Biochemist: The target is a DUF7793 domain-containing protein from an unclassified Aequorivita, possibly just one domain: MERVLETEFCKFWTDGDILYIIYKPIEYLDIDIAKNIVSSRLRFQQGRKQVIFCDTRGIMDSSKIARDYLALEGSILTQKIAIFDDRKFATVMLKYYLFRNVPIVPTAIFTNRDDAITFLRIN

The starting nanobody, numbered sequentially along its chain, is: QVQLQESGGGLVQAGGSLTLSCAVSGLTFSNYAMGWFRQAPGKEREFVAAIASNGSFSYYTDSVKGRFTISRDNAKNTVFLQMNSLKPEDTAVYYCAADYSPPNVISVSEEGFEYWGQGTQVTVSS

Backbone model:
């Protein structure tokens, strides 16, 4: 049975070495929400370093301090990150975010979910 | 006046090798991830490989893993695709593309690439 954690803001589950993170609808992601998301992820990972599938389509807006927090604390226990978002302008907005918060692990942006999963495959 | 110019295409026998080059001008090359796409007759253009702006990692479509190698020389504003063990199904027009991205970041879909070359034909005969 696949382990699942669902919070007010995210749904998490693991399939093999891939940690799936699906953002729920969030009109404005503030620092308190960011802290909740990171805390939940780290608790769910139980000290394991994982490759991350992240569906960001639920995020409508965010504060600078929340984005900075996610970039700094959100890279803990990660090996590789695939970001899936097929909304118009999402790739441009994600690149802007990633220019301000340069990842320390390989990171790829996808508009196709299956391609994102393929990128994350171990081996 | 951004320009991406592919070269090195041609006719080659199955099992052979080719190296494609793409010379880039009119942009700050080190700020761009680079990609190769290909389009076979009657098919949609598909992703082949990409390399991050700082060269830190590369990603390949499954059908070319282990046979193709993407590389870049930021001093020469050039990206390469080394194609080994070529098969008839590798026959296509190959396109170089540029993706404005920070270090350690690539895009895999066409929507992430804003500049494209004219393409170079690769034909692999049996």
């Amino acid at each position: 049975m696949e382990r699942v954690l669902e919070t007010e803001f995210c749904k998490f589950w693991t399939d093999g070495d891939i940690l799936y993170i699906i953002y729920k609808p969030i009109e404005y992601l503030d620092i308190d929400i960011a802290k909740n998301i990171v805390s939940s992820r780290l608790r769910f990972q139980q000290g394991r370093k994982q490759v991350i599938f992240c569906d960001t389509r639920g995020i409508m807006d965010s504060s600078k301090i929340a984005r900075d927090y996610l970039a700094l604390e959100g890279s803990i226990l990660t090996q590789k990150i695939a970001i899936f978002d097929d909304r118009k302008f999402a790739t441009v907005m994600l690149k802007y975010y990633l220019f301000r918060n340069v990842p320390i692990v390989p990171t790829a942006i996808f508009t196709n979910r299956d391609d994102a999963i393929t990128f994350l495959r171990i081996n | 006046q951004v320009q991406l110019q592919e070269s090195g295409g041609g006719l080659v026998q199955a099992g052979g090798s080719l190296t494609l080059s793409c010379a880039v001008s009119g942009l700050t090359f080190s700020n761009y991830a680079m990609g190769w796409f290909r389009q076979a007759p009657g098919k949609e253009r598909e992703f082949v490989a990409a390399i991050a702006s700082n060269g830190s990692f590369s990603y390949y479509t499954d059908s070319v893993k282990g046979r193709f190698t993407i590389s870049r020389d930021n001093a020469k504003n050039t990206v390469f695709l080394q194609m080994n063990s070529l098969k008839p199904e590798d026959t296509a027009v190959y396109y170089c593309a540029a993706d404005y991205s920070p270090p350690n970041v690539i895009s895999v879909s066409e929507e992430g690439f804003e500049y494209w070359g004219q393409g170079t034909q690769v034909t692999v005969s049996s």

Structural biologist: All structures and binding effects here come from prediction, not laboratory measurement.

Biochemist: The first step is Ser101→His + Val105→Asp in the binder's CDR3. The serine grazes target Lys95 and Phe99; the valine rests against target Leu98 and Pro103. What happens to affinity?

Structural biologist: Predicted affinity falls sharply, and no reliable pose emerges. Burying a charge against nonpolar residues is probably costly, though the histidine may contribute.

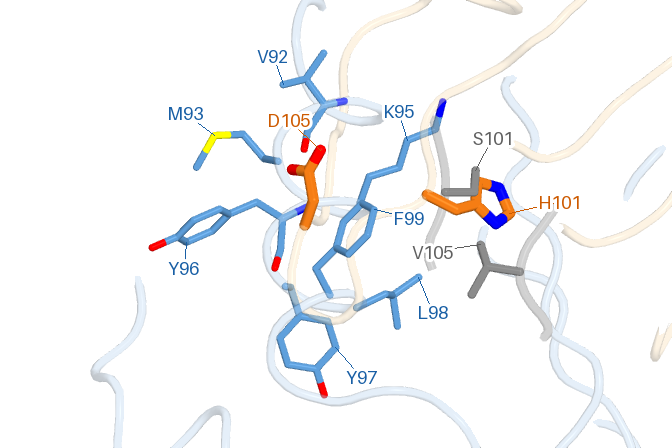
Ser101→His + Val105→Asp overlaid on the starting pose near target Lys95, Leu98 and Phe99, with old side chains gray, new ones orange and target residues blue. Here and below, any dashes link polar atoms that lie close in one sampled model; some don't hold up in repeat predictions, and the text doesn't count them.

Biochemist: Binder Asp99 forms a salt bridge with target Lys95, which also hydrogen-bonds to binder Gly112's backbone. How does Asp99→Glu + Gly112→Tyr compare with the template, our best design so far?

Structural biologist: It matches it closely in predicted affinity, so the template stays. Glu99 makes no lasting contact, but binder Glu114 takes over the bridge and Tyr112 meets target Thr91 and Ile109, perhaps compensating.

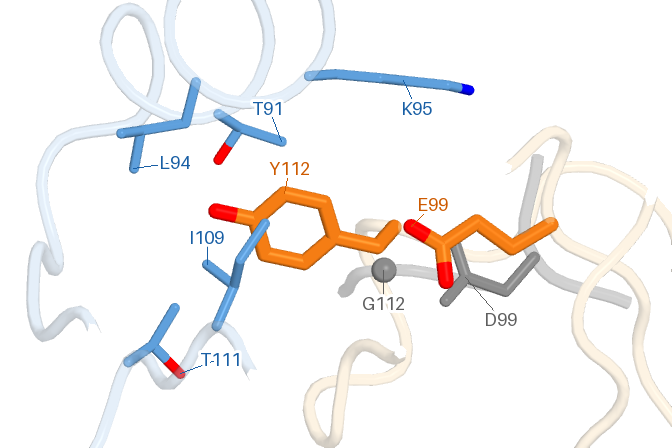
Asp99→Glu + Gly112→Tyr beside target Thr91, Lys95 and Ile109.

Biochemist: Where does Phe57→Trp + Asp99→Asn + Ile106→Arg stand? Besides the bridging aspartate, this replaces a CDR2 ring lying against target Pro106 and Phe119, and an isoleucine that touches target Ala108 and pairs backbones with target Thr107 and Ile109.

Structural biologist: Far behind in predicted binding, with no dependable placement. Arginine may disturb the pairing with that target strand, but the three effects cannot be separated.

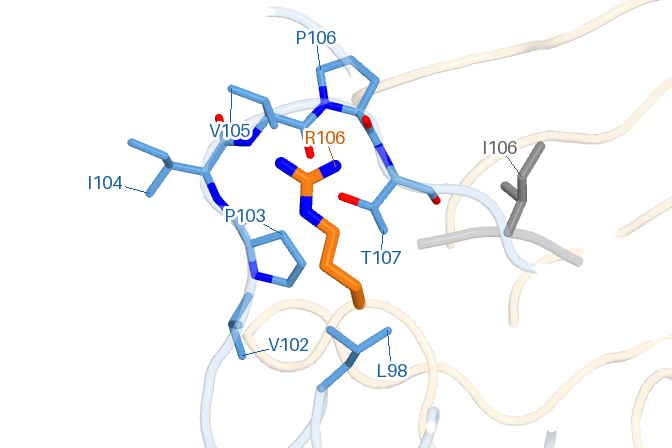
Ile106→Arg overlaid on the template's pose near target Leu98, Pro106 and Thr107.

Biochemist: Binder Tyr59 contacts target Phe119, while binder Ser107 skims target Thr91, Lys95 and Ile109. With Tyr59→Trp + Ser107→Ile, does binding go down?

Structural biologist: No, it is predicted to rise, and this becomes the template. Trp59 spreads across target Phe110, Asp115, Thr118 and Phe119, Ile107 packs where serine only skimmed, and binder Tyr100 gains a backbone hydrogen bond to target Lys95. Either replacement could help by burying more nonpolar surface.

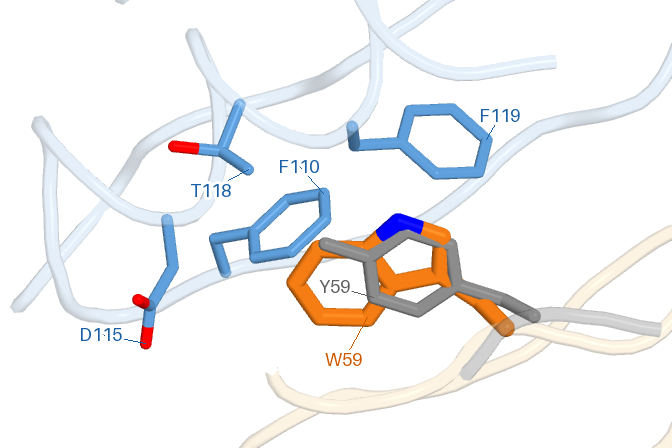
Tyr59→Trp beside target Phe110, Asp115, Thr118 and Phe119.

Biochemist: Is Phe57→Pro + Tyr100→Arg + Asn104→Arg a poorer binder? Phe57 lies against target Pro106 and Phe119, Tyr100 against target Phe99, and Asn104 hydrogen-bonds to the target backbone at Pro103 and Thr107.

Structural biologist: Yes, poorer as modelled. Those contacts persist, and Arg104 adds target Ile104 and Val105. However, Arg100 loses the bond to target Lys95, and binder Pro103 leaves target Val102, suggesting a less well seated loop.

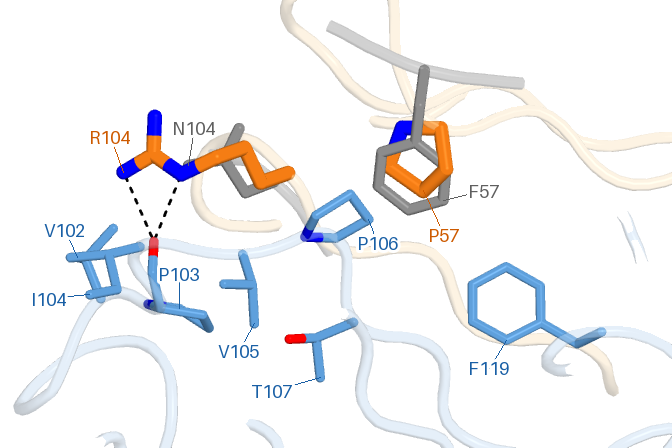
Phe57→Pro + Asn104→Arg beside target Pro103, Ile104, Pro106 and Phe119.

Biochemist: Does Trp59→Tyr + Val105→Tyr hurt or help? The tryptophan covers the patch around target Phe110 and Phe119; the valine meets target Leu98 and Pro103.

Structural biologist: It hurts predicted binding badly, leaving no trustworthy pose. The starting design accommodates Tyr59, so I suspect tyrosine is too bulky for the valine's place.

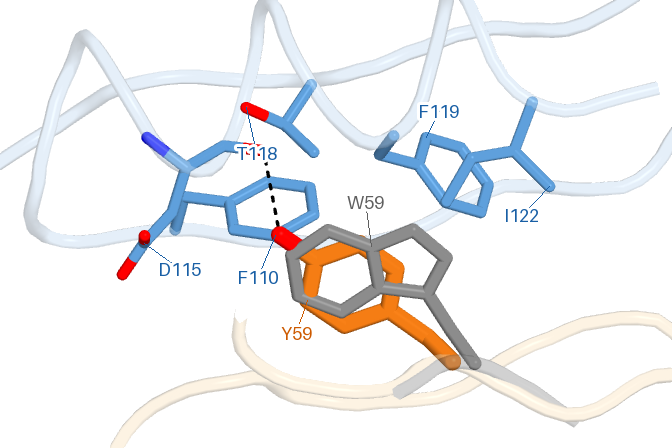
Trp59→Tyr beside target Phe110, Thr118 and Phe119.

Biochemist: Binder Tyr100 engages target Lys95 and Phe99, and binder Ser109 touches target Thr111. What does Tyr100→Arg + Ser109→Thr do to affinity?

Structural biologist: It reduces computed affinity. Both new side chains keep their packing partners, but Arg100 again lacks the backbone bond to target Lys95. Tyrosine may position this stretch better.

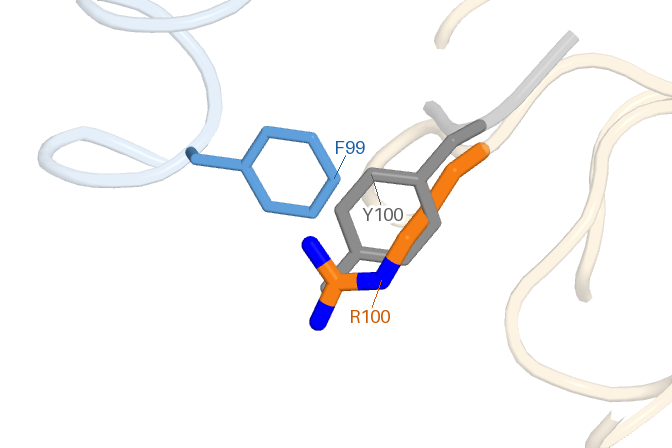
Tyr100→Arg beside target Phe99.

Biochemist: How does Ser109→Ala + Gly112→Tyr compare with the template? The serine sits against target Thr111, and the glycine now only brushes target Thr91 and Lys95.

Structural biologist: It outperforms the template in predicted binding, and both replacements carry forward. Tyr112 leans on target Thr91, while Ala109 scarcely reaches target Thr111. Binder Trp59 loses target Asp115 and Thr118, and binder Ile106 loses target Ala108, so the contacts don't readily explain the gain.

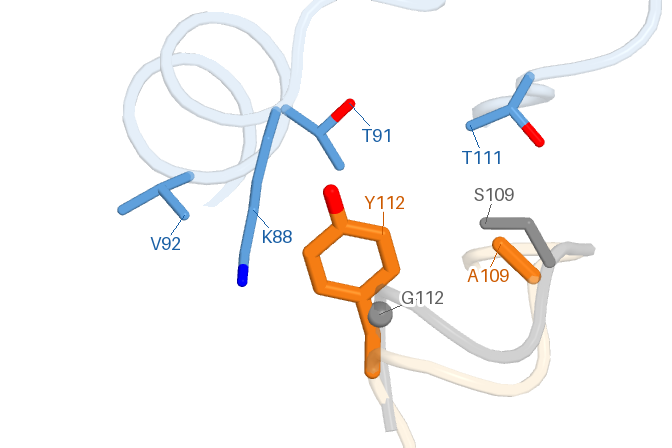
Ser109→Ala + Gly112→Tyr beside target Thr91 and Thr111.

Biochemist: Where does Trp59→Tyr + Glu111→Ser + Tyr112→Ala stand? Trp59 contacts target Phe110 and Phe119, Glu111 grazes target Thr111, and Tyr112 meets target Thr91.

Structural biologist: Ahead in predicted binding, making it the template. Tyr59 keeps both phenylalanines, Ser111 has no persistent partner, and Ala112 just brushes target Lys95. Neither Trp59 nor Tyr112 seems essential, but the contacts leave the improvement unexplained.

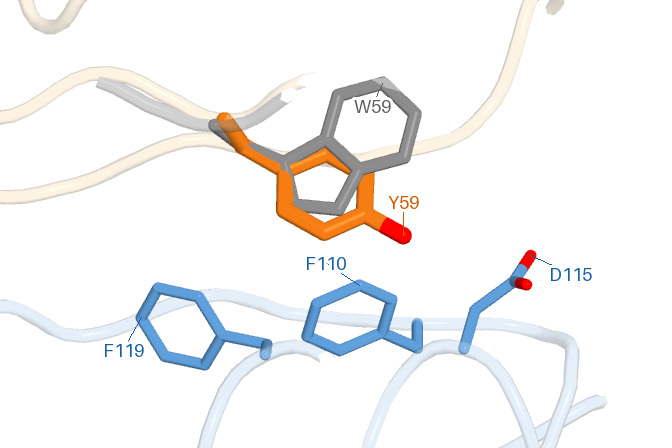
Trp59→Tyr beside target Phe110, Asp115 and Phe119.

Biochemist: If I introduce Tyr59→Arg + Tyr100→Asn, does binding drop? The first ring contacts target Phe110 and Phe119, the second target Phe99.

Structural biologist: Yes, predicted binding drops steeply. Arg59 retains only target Phe119; Asn100 keeps the backbone bond to target Lys95 but loses target Phe99. Reduced aromatic packing is the likely cost.

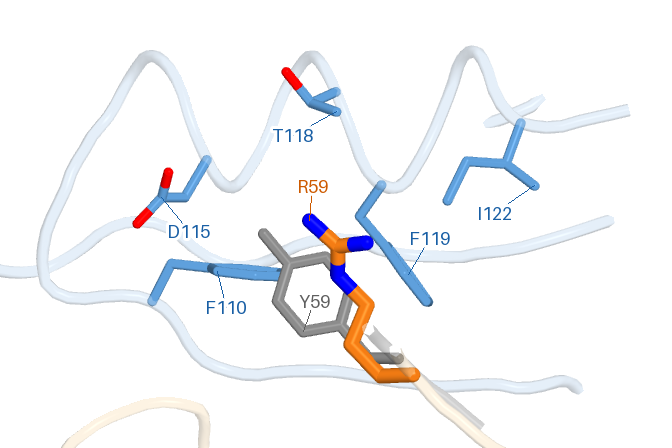
Tyr59→Arg beside target Phe110, Asp115 and Phe119.

Biochemist: Is Phe57→Tyr + Tyr100→Ser a poorer binder? Phe57 rests on target Pro106 and Phe119, and Tyr100 engages target Lys95 and Phe99.

Structural biologist: Yes, far poorer in the prediction. Tyr57 keeps its packing and adds a hydrogen bond to target Thr107's backbone. Ser100 keeps its backbone bond but loses target Phe99, again suggesting that the ring at binder position 100 matters.

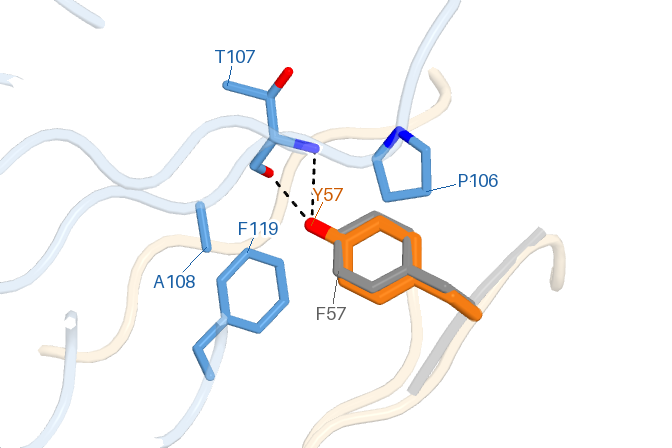
Phe57→Tyr beside target Pro106, Thr107 and Phe119.

Biochemist: Does Ser101→Leu + Ile106→Lys hurt or help? The serine lightly touches target Lys95 and Phe99; the isoleucine pairs backbones with target Thr107 and Ile109.

Structural biologist: It greatly hurts modelled binding, and no convincing complex forms. Lysine could make the same backbone bonds, but its charge may suit this site poorly, or leucine may crowd the target helix.

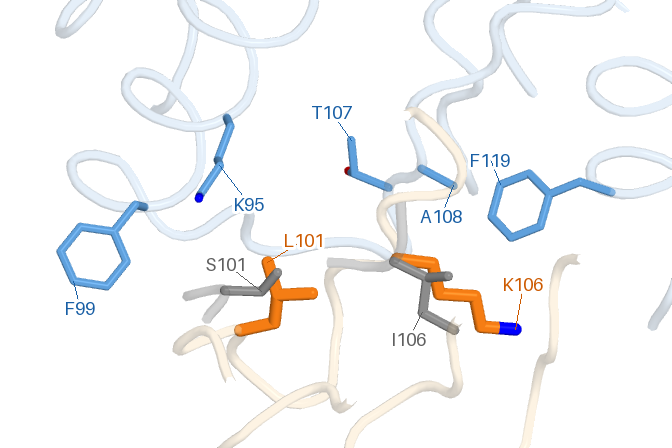
Ser101→Leu + Ile106→Lys beside target Lys95, Phe99, Thr107 and Ala108.

Biochemist: What does Phe57→Pro + Asn104→Lys + Ile107→Val do to affinity? On the target, the phenylalanine meets Pro106 and Phe119, the asparagine Pro103 and Thr107, and the isoleucine Thr91, Lys95 and Ile109.

Structural biologist: It lowers expected affinity. Pro57 and Val107 keep those partners, binder Tyr59 gains target Thr118 and Ile122, and binder Ile106 regains target Ala108. Lys104 holds target Thr107 and reaches target Ile104, but loses the hydrogen bond and packing with target Pro103, which may outweigh the additions.

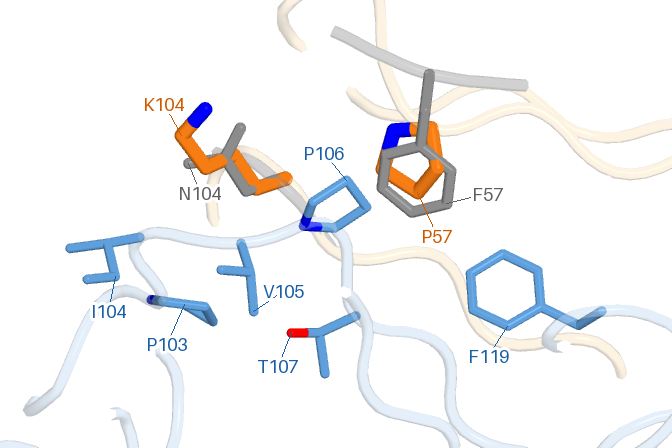
Phe57→Pro + Asn104→Lys beside target Pro103, Ile104, Pro106 and Phe119.

Biochemist: How does Phe57→Glu + Ser101→Asp + Ile106→Gln compare? These replace the ring against target Pro106 and Phe119, the serine near target Lys95 and Phe99, and the strand-pairing isoleucine.

Structural biologist: Its predicted affinity falls far short of the template's, with no credible pose. Charged and polar groups probably suit these largely nonpolar surroundings badly, though no single replacement can be blamed.

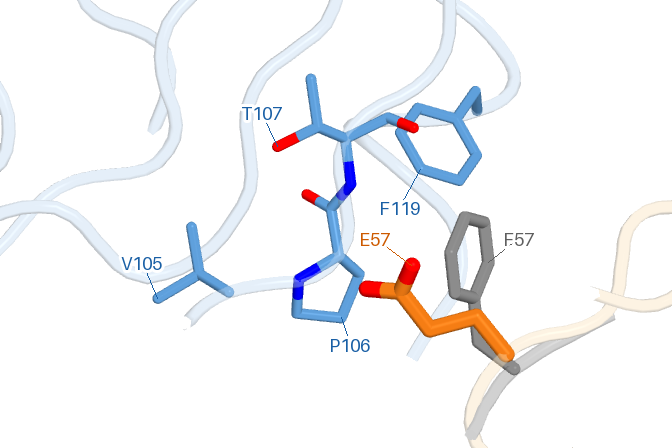
Phe57→Glu overlaid on the template's pose near target Pro106 and Phe119.

Biochemist: Where does Phe57→Gly + Pro103→Glu stand? The ring covers target Pro106 and Phe119, and the binder's proline touches target Val102.

Structural biologist: Far behind in computed binding, and its placement is uncertain. Removing the ring and loosening a proline-stiffened loop could both contribute.

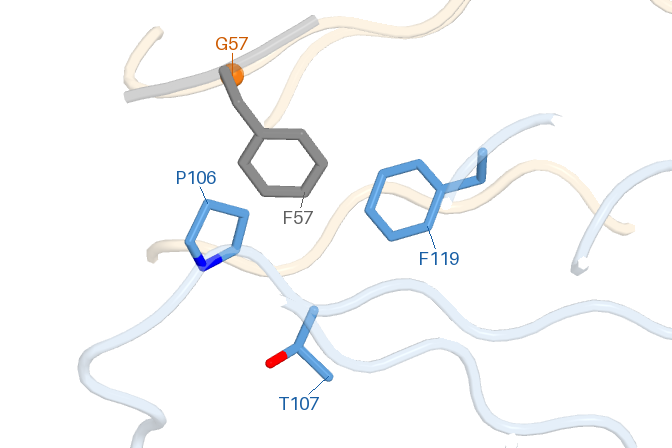
Phe57→Gly beside target Pro106, Thr107 and Phe119.

Biochemist: Binder Ser101 skims target Lys95 and Phe99, and binder Pro102 nestles against target Leu98 and Phe99. With Ser101→Gly + Pro102→Gly, does binding go down?

Structural biologist: Yes, it is predicted to drop. Both glycines merely graze target Phe99. Lost packing and a floppier loop are plausible causes.

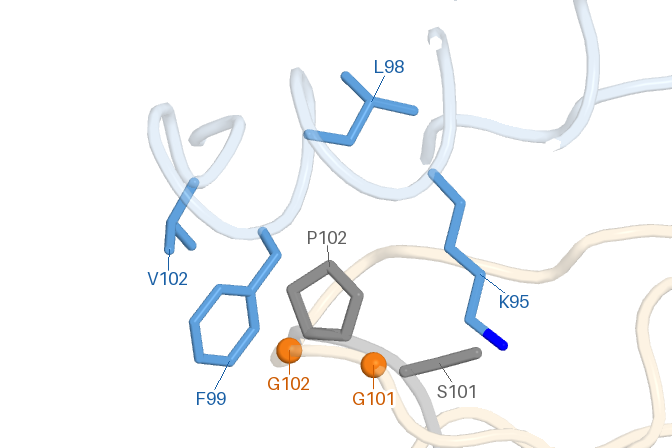
Ser101→Gly + Pro102→Gly beside target Lys95, Leu98 and Phe99.

Biochemist: Is Pro103→Leu + Asn104→Leu a poorer binder? The proline contacts target Val102; the asparagine bonds to target Pro103 and Thr107.

Structural biologist: Yes, much poorer as modelled. Leu103 finds no stable contact, although binder Pro102 picks up target Val102. Leu104 keeps the backbone pairing and touches target Ile104 and Val105, but its side chain cannot hydrogen-bond to target Pro103. That bond and the loop's shape probably matter more than added hydrophobicity.

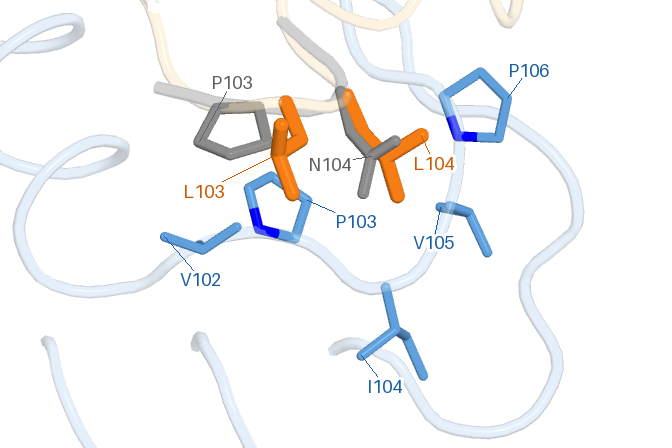
Pro103→Leu + Asn104→Leu beside target Val102, Pro103, Ile104 and Val105.

Biochemist: Does Phe57→Ser + Asp99→Gln hurt or help? The ring meets target Pro106 and Phe119, and the aspartate bridges to target Lys95.

Structural biologist: It hurts predicted binding severely. Ser57 loses target Phe119 and Gln99 has no lasting contact, although binder Tyr59 and Asn104 gain target Thr118 and Val105, respectively. Binder Glu114 takes over the bridge, as in the roughly neutral Asp99→Glu step, so the missing ring is the likelier cause.

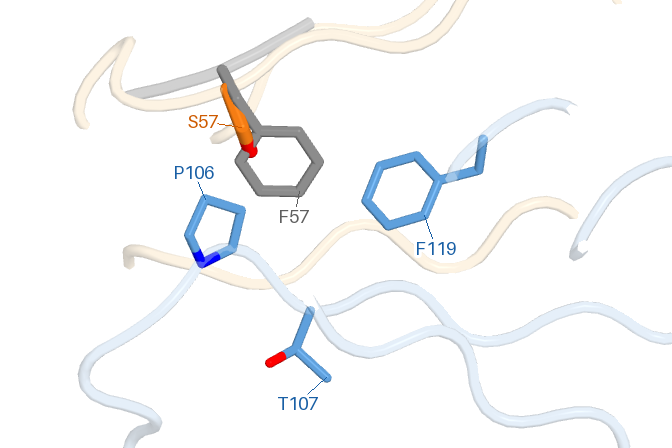
Phe57→Ser beside target Pro106, Thr107 and Phe119.

Biochemist: Which design comes out best overall?

Structural biologist: The one carrying Ser107→Ile + Ser109→Ala + Glu111→Ser + Gly112→Ala, with position 59 back to tyrosine. It is predicted to bind far better than the start, through a confidently modelled interface: QVQLQESGGGLVQAGGSLTLSCAVSGLTFSNYAMGWFRQAPGKEREFVAAIASNGSFSYYTDSVKGRFTISRDNAKNTVFLQMNSLKPEDTAVYYCAADYSPPNVIIVAESAFEYWGQGTQVTVSS

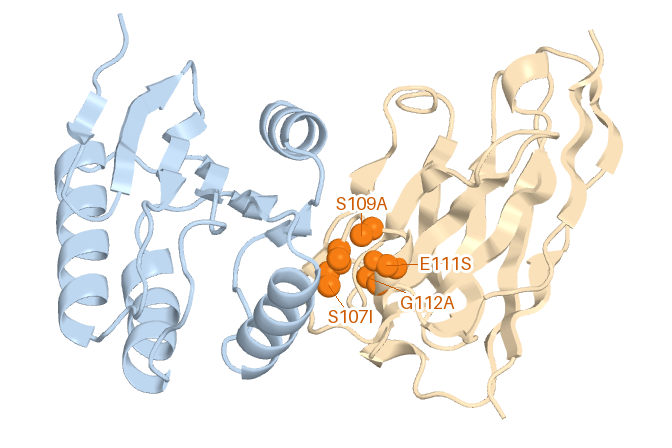
The final complex, with the target pale blue, the binder pale orange and side chains differing from the start as orange spheres.

Biochemist: So what does this target want from a binder?

Structural biologist: The predictions favor a CDR3 whose backbone, at Asn104, Ile106 and Val108, pairs with the target strand at Thr107 and Ile109. Asn104 also offers a short polar side chain to target Pro103's backbone. Around that pairing they favor moderately sized nonpolar residues: binder Val105 against target Leu98, Ile107 against target Thr91, Lys95 and Ile109, and Val108 against target Phe110. Binder Pro102 and Pro103 add packing and probably rigidity.

They also favor aromatic rings at binder positions 57, 59 and 100, covering target Pro106, Phe119, Phe110 and Phe99. An acidic partner for target Lys95 recurs, and small residues suffice at binder positions 109, 111 and 112.

The predictions argue against removing those rings or prolines, putting charged or polar side chains at binder positions 105 and 106, enlarging Val105, or replacing Ser101 or Asn104. Because every step combines replacements, each of these single-position preferences remains an inference.